# Fitting an antibody to the strands and loops of a dioxygenase

This site on the target, a dioxygenase, posed a problem of mixed chemistry: aromatic and aliphatic side chains lay among acids, an arginine and exposed backbone. An antibody Fv had to cover the greasy surface while replacing the water stripped from polar groups.

Target sequence: MTQGPRVYGSERDDPAPGPQPGRDYRELTGGPLDGQLIEVTGWTEEDITTGAYLITPHSAFGPGGRASYGPTFSRPDGPWVWEGDVP

Starting Fv: VH: QVQLVQSGAEVKKPGASVKVSCKASGYNFITSYINWVRQAPGQGLEWMGWIDLLYGLTDYAQKVQGRVTMTADTSTSTAYMDLRSLRSDDTAVYYCARRLSWSKTYRLDVWGQGTTVTVSS VL: DIVMTQTPLSLSVTPGQPASISCKSSQSVLDSDGDTRLYWYLQKPGQPPQLLIYEVSNRASGVPDRFSGSGSGTDFTLKISRVEAEDVGIYYCMQSFQQLYTFGQGTKVEIK

Computed backbone of the complex, before any changes:
């Protein structure tokens, strides 16, 4: 049985780790969080097009470090692409 | 659509406590920090602290350290600010304000309507 | 703590004329990601604060282009190219360096 993509920030043993109806998501492509979703429900278009810094122990900076994600210039409503890591 | 709706006005005596609520709607509550900012009559804005809704971590301004507790109930999408040992100079309008947890800019983008707390003997 | 100092504290402007507000931080608010953690808010009478400008110079959604922000280092400026009646209120600069927030004292803008 294939599981759907995991939503970033779901606990390891969350019984419903995937997307939920009526919520908005962006796919994370590349980098340490490749294949996950980020929930953007109620985000302004400005915030969505800016993207996010996502805490992950798998960044180049280890625990507490962050991976940068955001849409491409040509696809502001598209998947978020890994932009490198920040401390 | 995104809203922060706060509890009603409170009148307290010195030495009492007050607990202000801030209910979020229109977005996923746990993807935010809730900040508390107060404003004494005729004065400027003063940041009091924030709570991280995903992990429940808090950070408080030095001036209120030891007297404030910020909590949240994720099942009701509600944040709380509890201020103890009230003094007359705690008389203020108390605002809650959202910051998205993963924001690259840390801006406070949505504010509650404010809750007036009056401390008088 | 980073202290934010605004000047002037009060400003009386003829409608249609420009206004300028200075904000100085006690230390750099430039973060490790290259972003400067400097914001401007407007609090209209009887309302909660609303975001105008983030990261020095970016207008928030719905903010008219007569508002502009600039600055670097520790010196920042908000300009209103043509003040309108709806622009009255108290303007605050804010910083968020290392997730600790402080506001300036506020600048009251009124129409004369």
């Amino acid at each position: 049985m294939t599981q759907g993509p995991r939503v970033y920030g779901s606990e390891r043993d969350d019984p419903a780790p995937g997307p939920q109806p009526g919520r908005d998501y962006r796919e994370l492509t590349g980098g340490p969080l490749d294949g996950q979703l980020i929930e953007v429900t109620g985000w302004t278009e400005e915030d969505i097009t800016t993207g996010a810094y996502l805490i992950t122990p798998h960044s180049a900076f280890g625990p507490g470090g962050r991976a940068s994600y955001g849409p491409t210039f040509s696809r502001p409503d598209g998947p978020w692409v890994w932009e490198g890591d920040v401390p | 659509q995104v809203q922060l709706v706060q509890s009603g006005a409170e009148v307290k005596k010195p030495g009492a406590s007050v607990k202000v609520s801030c209910k979020a709607s229109g977005y996923n509550f746990i993807t935010s920090y809730i900040n508390w900012v107060r404003q004494a009559p005729g004065q400027g804005l003063e940041w009091m602290g924030w709570i991280d809704l995903l992990y429940g971590l808090t950070d408080y301004a030095q001036k209120v350290q030891g007297r404030v507790t910020m909590t949240a109930d994720t099942s009701t999408s509600t944040a709380y600010m509890d201020l103890r040992s009230l003094r007359s100079d705690d008389t203020a309008v108390y605002y809650c304000a959202r910051r998205l947890s993963w924001s690259k800019t840390y801006r406070l983008d949505v504010w509650g309507q404010g809750t007036t707390v009056t401390v008088s003997s | 703590d980073i202290v934010m100092t605004q000047t002037p504290l009060s400003l009386s402007v003829t409608p249609g004329q420009p206004a300028s507000i200075s904000c100085k931080s006690s230390q750099s608010v430039l973060d490790s990601d290259g972003d400067t953690r400097l914001y401007w808010y407007l609090q209209k009478p009887g309302q909660p604060p609303q975001l105008l400008i983030y990261e020095v110079s970016n207008r928030a959604s719905g903010v008219p282009d007569r508002f502009s922000g600039s600055g670097s280092g520790t010196d920042f400026t908000l300009k209103i190219s043509r003040v309108e009646a709806e622009d009255v209120g108290i303007y605050y600069c804010m910083q968020s360096f290392q997730q600790l927030y402080t506001f300036g004292q506020g600048t009251k803008v009124e129409i004369k």

All structures and binding outcomes here were predicted by computer rather than measured. HC and LC mark the binder's heavy and light chains, unprefixed residues are the target's, and numbering is sequential along each chain. Each design was built from, and compared with, the best so far, called the reference.

## CDR-H3 and the acidic flank

The first design, HC N28H with HC R107N, was predicted to be harmful. In the starting Fv, HC N28 hydrogen-bonded to E39 and HC R107 formed a salt bridge with D47. The mutant could not be placed reliably, leaving the cause open.

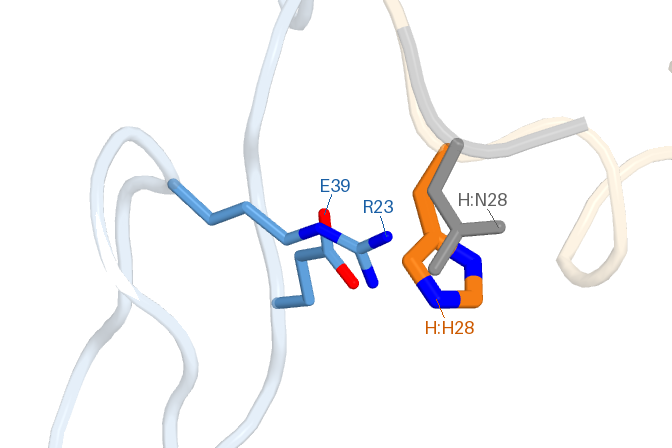
HC N28H overlaid on the reference pose near R23 and E39, with the old side chain gray, the new orange and target residues blue. The close-ups each come from a single predicted structure, whose polar contacts are dashed; some don't hold up in repeat predictions, and the text doesn't count them.

HC S103A with HC R107Y was strongly favored by the calculation and became the reference. The alanine only grazed Y53, and the tyrosine gave up the D47 salt bridge without finding a partner. The Fv shifted, releasing contacts with E39 and G42 while bringing HC D52 against I55 and HC L54 against Y8 and G9. This new CDR-H2 packing may explain the gain, though neither mutation could be credited alone.

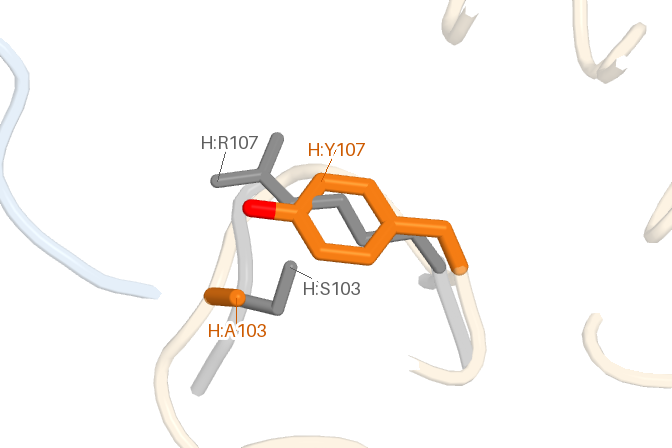
HC R107Y and HC S103A, with the old binder overlaid on the new pose.

HC W102Y with LC D33N was strongly disfavored. The tryptophan had rested on W43 and paired its backbone with that of Y53, while LC D33 hydrogen-bonded to Y53. The mutant docked differently, its tyrosine against F61 and its asparagine bonded to R66. Two conservative mutations had together removed both hydrogen bonds to Y53.

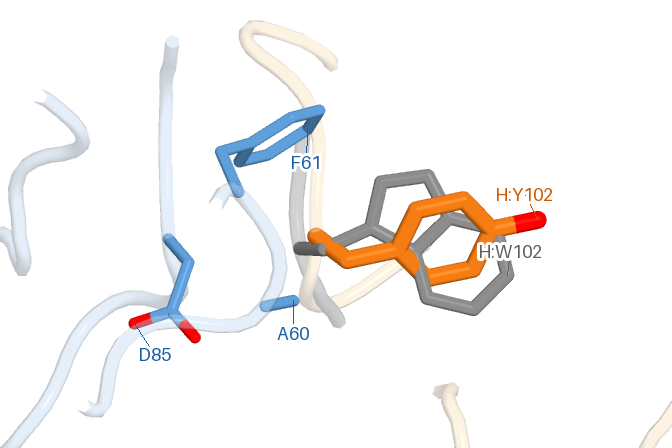
HC W102Y near A60, F61 and D85, with the old binder overlaid on the new pose.

Combining HC W102R, HC A103M and LC Q99S was predicted to be very harmful. No dependable pose emerged. Arginine probably suited the nonpolar face of W43 poorly, and serine may have been too short to reach R66 and the P87 backbone as LC Q99 had.

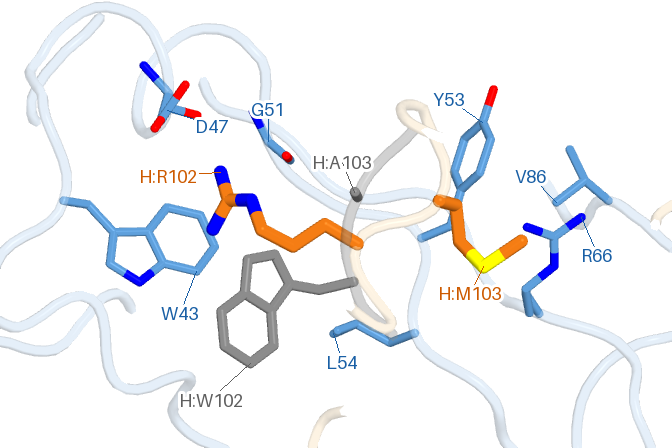
HC W102R and HC A103M overlaid on the reference pose near W43, D47 and Y53.

## CDR-H2, the target strands and the rim

The calculation strongly disfavored HC D52S with HC L57F. The original residues had leaned on I55 and P63, respectively. Neither replacement kept a steady contact and the Fv sat differently, suggesting that CDR-H2 helped set its orientation.

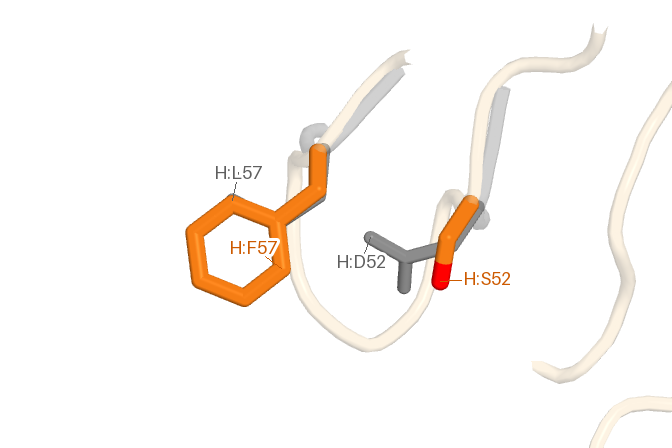
HC L57F and HC D52S, with the old binder overlaid on the new pose.

HC Y55W, HC K104M and LC R37I together were strongly disfavored, with no trustworthy pose. HC Y55 had covered I55, T56 and P57, whereas LC R37 only brushed Y53. HC K104 had lain along T50 through Y53, hydrogen-bonding to S68 and the T50 and Y69 backbones and pairing with E83. Methionine could mimic lysine's hydrocarbon stem but not its charged tip, a plausible part of the loss.

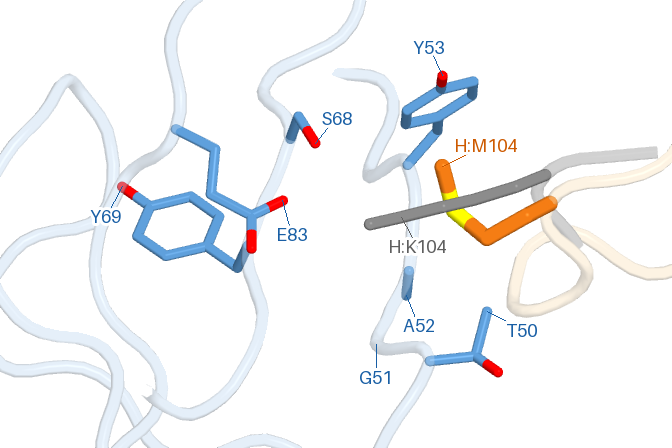
HC K104M overlaid on the reference pose near T50, S68, Y69 and E83.

HC T31Q with HC Y107Q was predicted to be helpful, and both mutations were carried forward. Neither position touched the target steadily before or after. HC W102 gained packing against D47, but the contacts otherwise left the improvement unexplained.

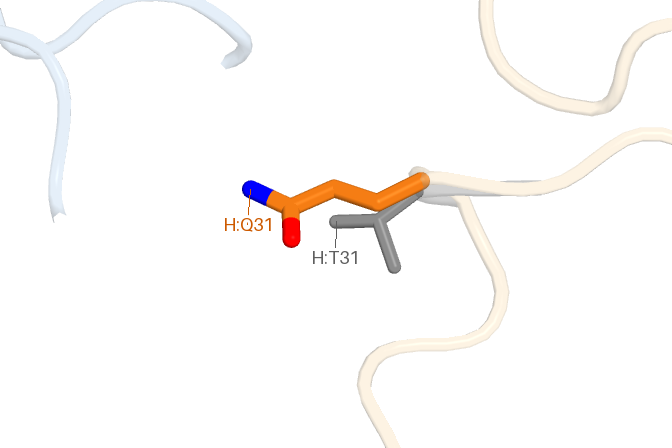
HC T31Q, with no target residue close enough to draw.

HC L57D with LC D33Q was predicted to be very harmful. The pose was uncertain, but a carboxylate would be a poor substitute for leucine against P63, and the longer, neutral glutamine may have disturbed the hydrogen bond to Y53.

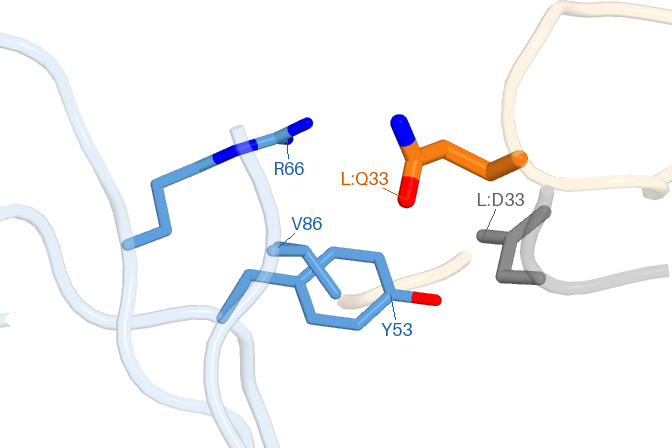
LC D33Q near Y53, R66 and V86.

The design carrying HC Y55D, HC K104P and HC Y106R was strongly disfavored and could not be docked convincingly. Each mutation was suspect. Aspartate removed the ring covering I55 and P57, proline removed the charge facing E83, and arginine put a like charge where HC Y106 had hydrogen-bonded to R66.

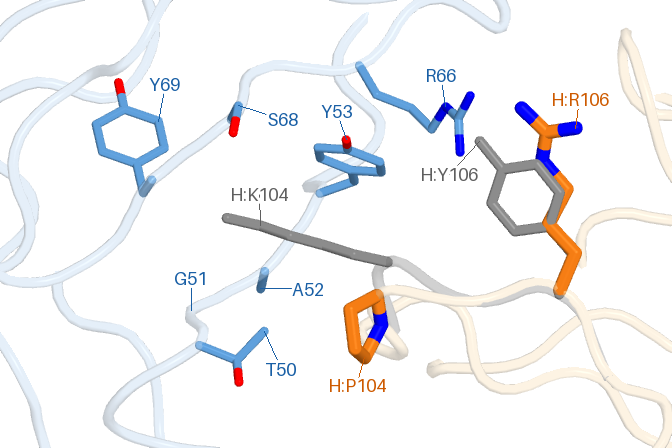
HC K104P and HC Y106R overlaid on the reference pose near Y53, R66 and S68.

## The nonpolar patches at W43 and I55

HC W102L, HC Y106M and LC D33S were disfavored as a set. Leucine kept the backbone bond to Y53 and nestled among Y8, I38, W43 and L54, but methionine lost R66 and serine lost the other hydrogen bond to Y53. The Fv slid back toward E39 and G42, shedding CDR-H2 contacts. Filling the hydrophobic patch was apparently not enough.

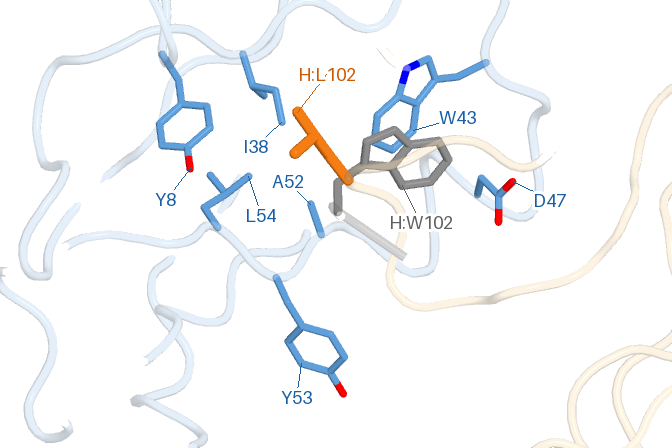
HC W102L among Y8, I38, W43, Y53 and L54.

The calculation strongly disfavored HC Y55D with LC Q99T and gave no reliable pose. A small acid probably could not replace tyrosine on the nonpolar I55 and P57, although shortening LC Q99, which had rested against R66, may also have mattered.

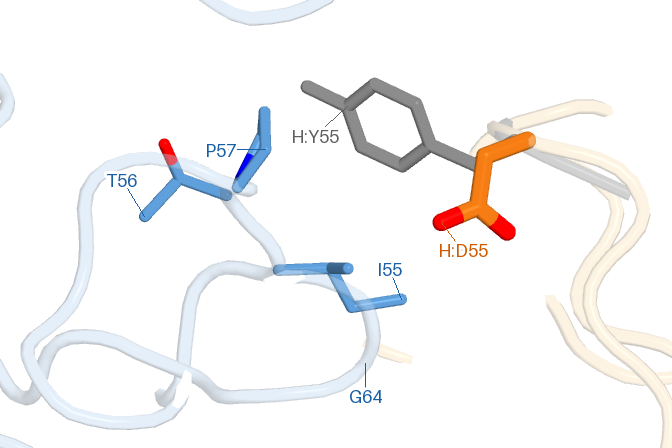
HC Y55D overlaid on the reference pose near I55, T56 and P57.

HC D52R, HC Y55F and HC K104H were together predicted to be very harmful, and the pose was unresolved. Phenylalanine retained a ring for I55 and P57, so the likelier causes were the bulky arginine beside I55 or the short, mostly neutral histidine replacing the partner of E83.

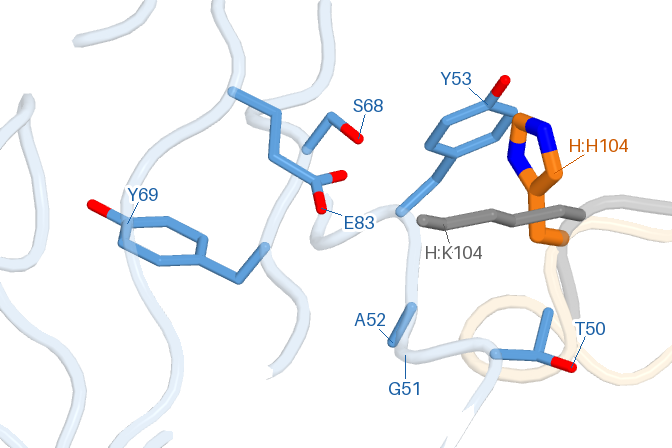
HC K104H overlaid on the reference pose near T50, Y53 and E83.

HC R99T, combined with HC W102Y and LC D33N, was strongly disfavored, with no credible pose. Removing the positive charge near R66 might have eased repulsion, but it did not rescue the pair of mutations that had earlier cost the hydrogen bonds to Y53.

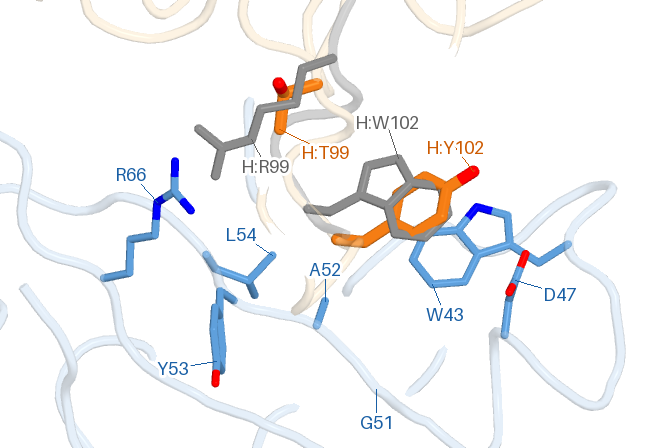
HC W102Y and HC R99T near W43, Y53 and R66.

HC Y55L with HC W102V was predicted to be very harmful. Valine kept the Y53 backbone bond and touched W43, A52 and L54, but the Fv docked differently and leucine lost I55 and P57. Hydrophobicity alone seemed unable to replace the reach of the two aromatic side chains.

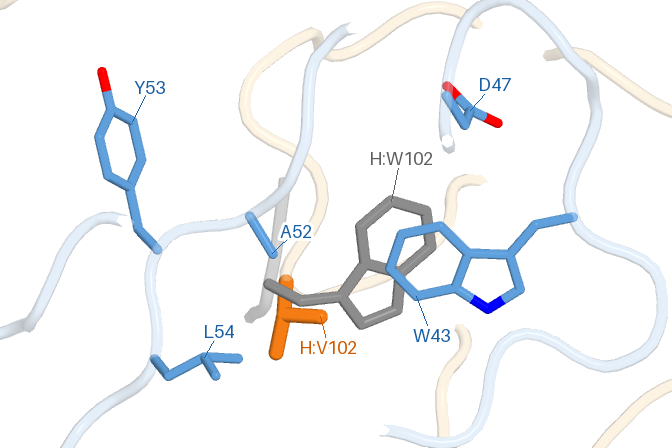
HC W102V near W43, A52, Y53 and L54.

## Around I55, R66 and Y53

HC Y33F with HC L57Y was disfavored by the calculation. Phenylalanine sat more firmly on I55, and the new tyrosine added I55 and G64 to the existing P63 contact. HC W102 lost D47, however, so extra packing here may have come at the expense of CDR-H3.

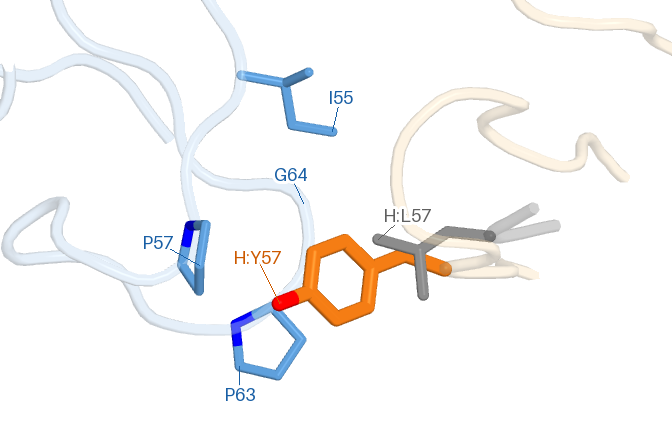
HC L57Y near I55, P57, P63 and G64.

HC Y33H, HC D52E and LC A60K were favored together, giving a new reference. Histidine still grazed I55 but no longer R66, glutamate kept the aspartate's packing on I55, and lysine, like the alanine before it, had no steady partner. HC L57 left P63, and HC Y106 stopped packing on R66 while keeping its hydrogen bond. These contacts did not explain the gain.

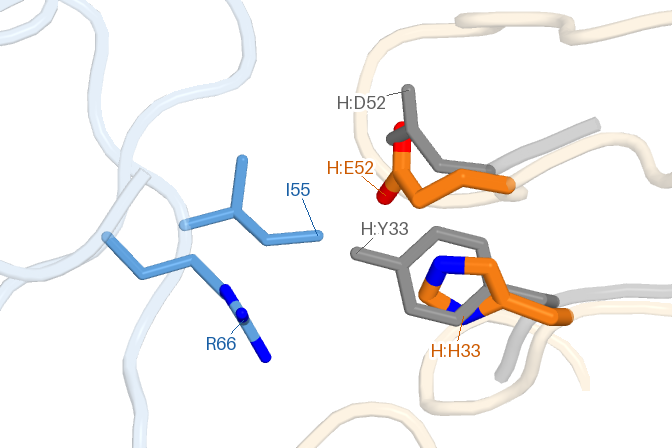
HC D52E and HC Y33H near I55 and R66.

The combination of HC W102I, HC Y106L and LC D33Y was predicted to be harmful. Isoleucine kept W43 and the backbone pairing, leucine lost R66, and tyrosine hydrogen-bonded to R66 instead of Y53. The Fv again slipped toward E39 and G42, probably paying for the CDR-H2 contacts it surrendered.

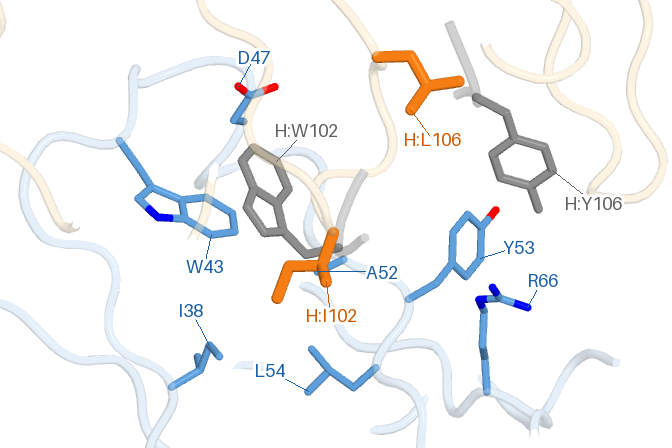
HC W102I and HC Y106L near I38, W43, Y53 and R66.

HC K104F with LC Q99D was strongly disfavored and yielded no reliable pose. LC Q99 had only skimmed R66 and P87, so the likelier problem was phenylalanine, which could supply neither the hydrogen bond to the T50 backbone nor the E83 salt bridge.

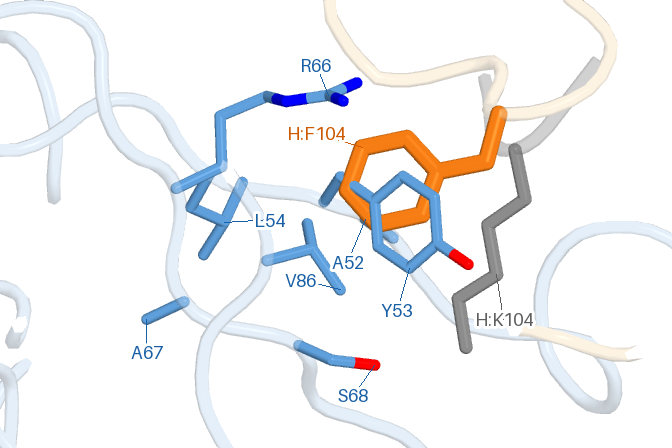
HC K104F overlaid on the reference pose near Y53, R66 and S68.

## The interface as a whole

The best design carried HC T31Q, HC Y33H, HC D52E, HC S103A, HC R107Q and LC A60K. It was strongly favored over the start, with a confidently modelled interface.

Final Fv: VH: QVQLVQSGAEVKKPGASVKVSCKASGYNFIQSHINWVRQAPGQGLEWMGWIELLYGLTDYAQKVQGRVTMTADTSTSTAYMDLRSLRSDDTAVYYCARRLSWAKTYQLDVWGQGTTVTVSS VL: DIVMTQTPLSLSVTPGQPASISCKSSQSVLDSDGDTRLYWYLQKPGQPPQLLIYEVSNRKSGVPDRFSGSGSGTDFTLKISRVEAEDVGIYYCMQSFQQLYTFGQGTKVEIK

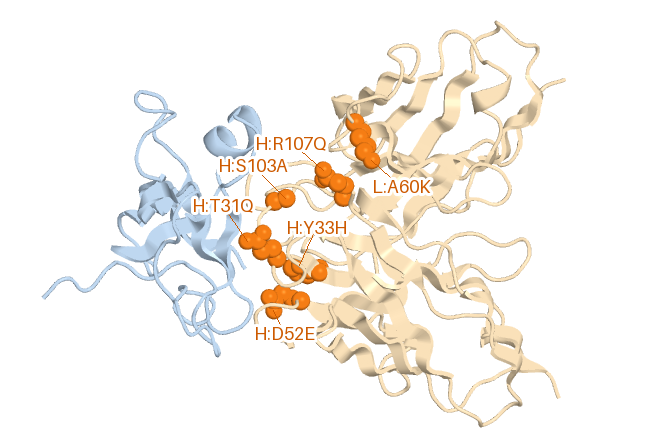
The final complex, with the target pale blue, the binder pale orange and side chains that differ from the start as orange spheres.

Because mutations always came in groups, the preferences at single positions remained inferences. At the core, the predictions favored tryptophan at HC 102, covering W43 with its backbone paired to Y53, and lysine at HC 104, reaching E83 and the T50 backbone. Beside these, they favored hydrogen-bonding side chains: tyrosine at HC 106 for R66 and aspartate at LC 33 for Y53.

In CDR-H2, they favored an aromatic ring at HC 55 over I55 and P57, leucine at HC 54 against Y8 and G9, and glutamate or aspartate at HC 52 beside I55. The salt bridge from HC 107 to D47 was dispensable. The designs to avoid, by these predictions, were those that shrank the key aromatics, removed the charge of HC K104, put acids at HC 55 or HC 57, or drew CDR-H2 away from the target.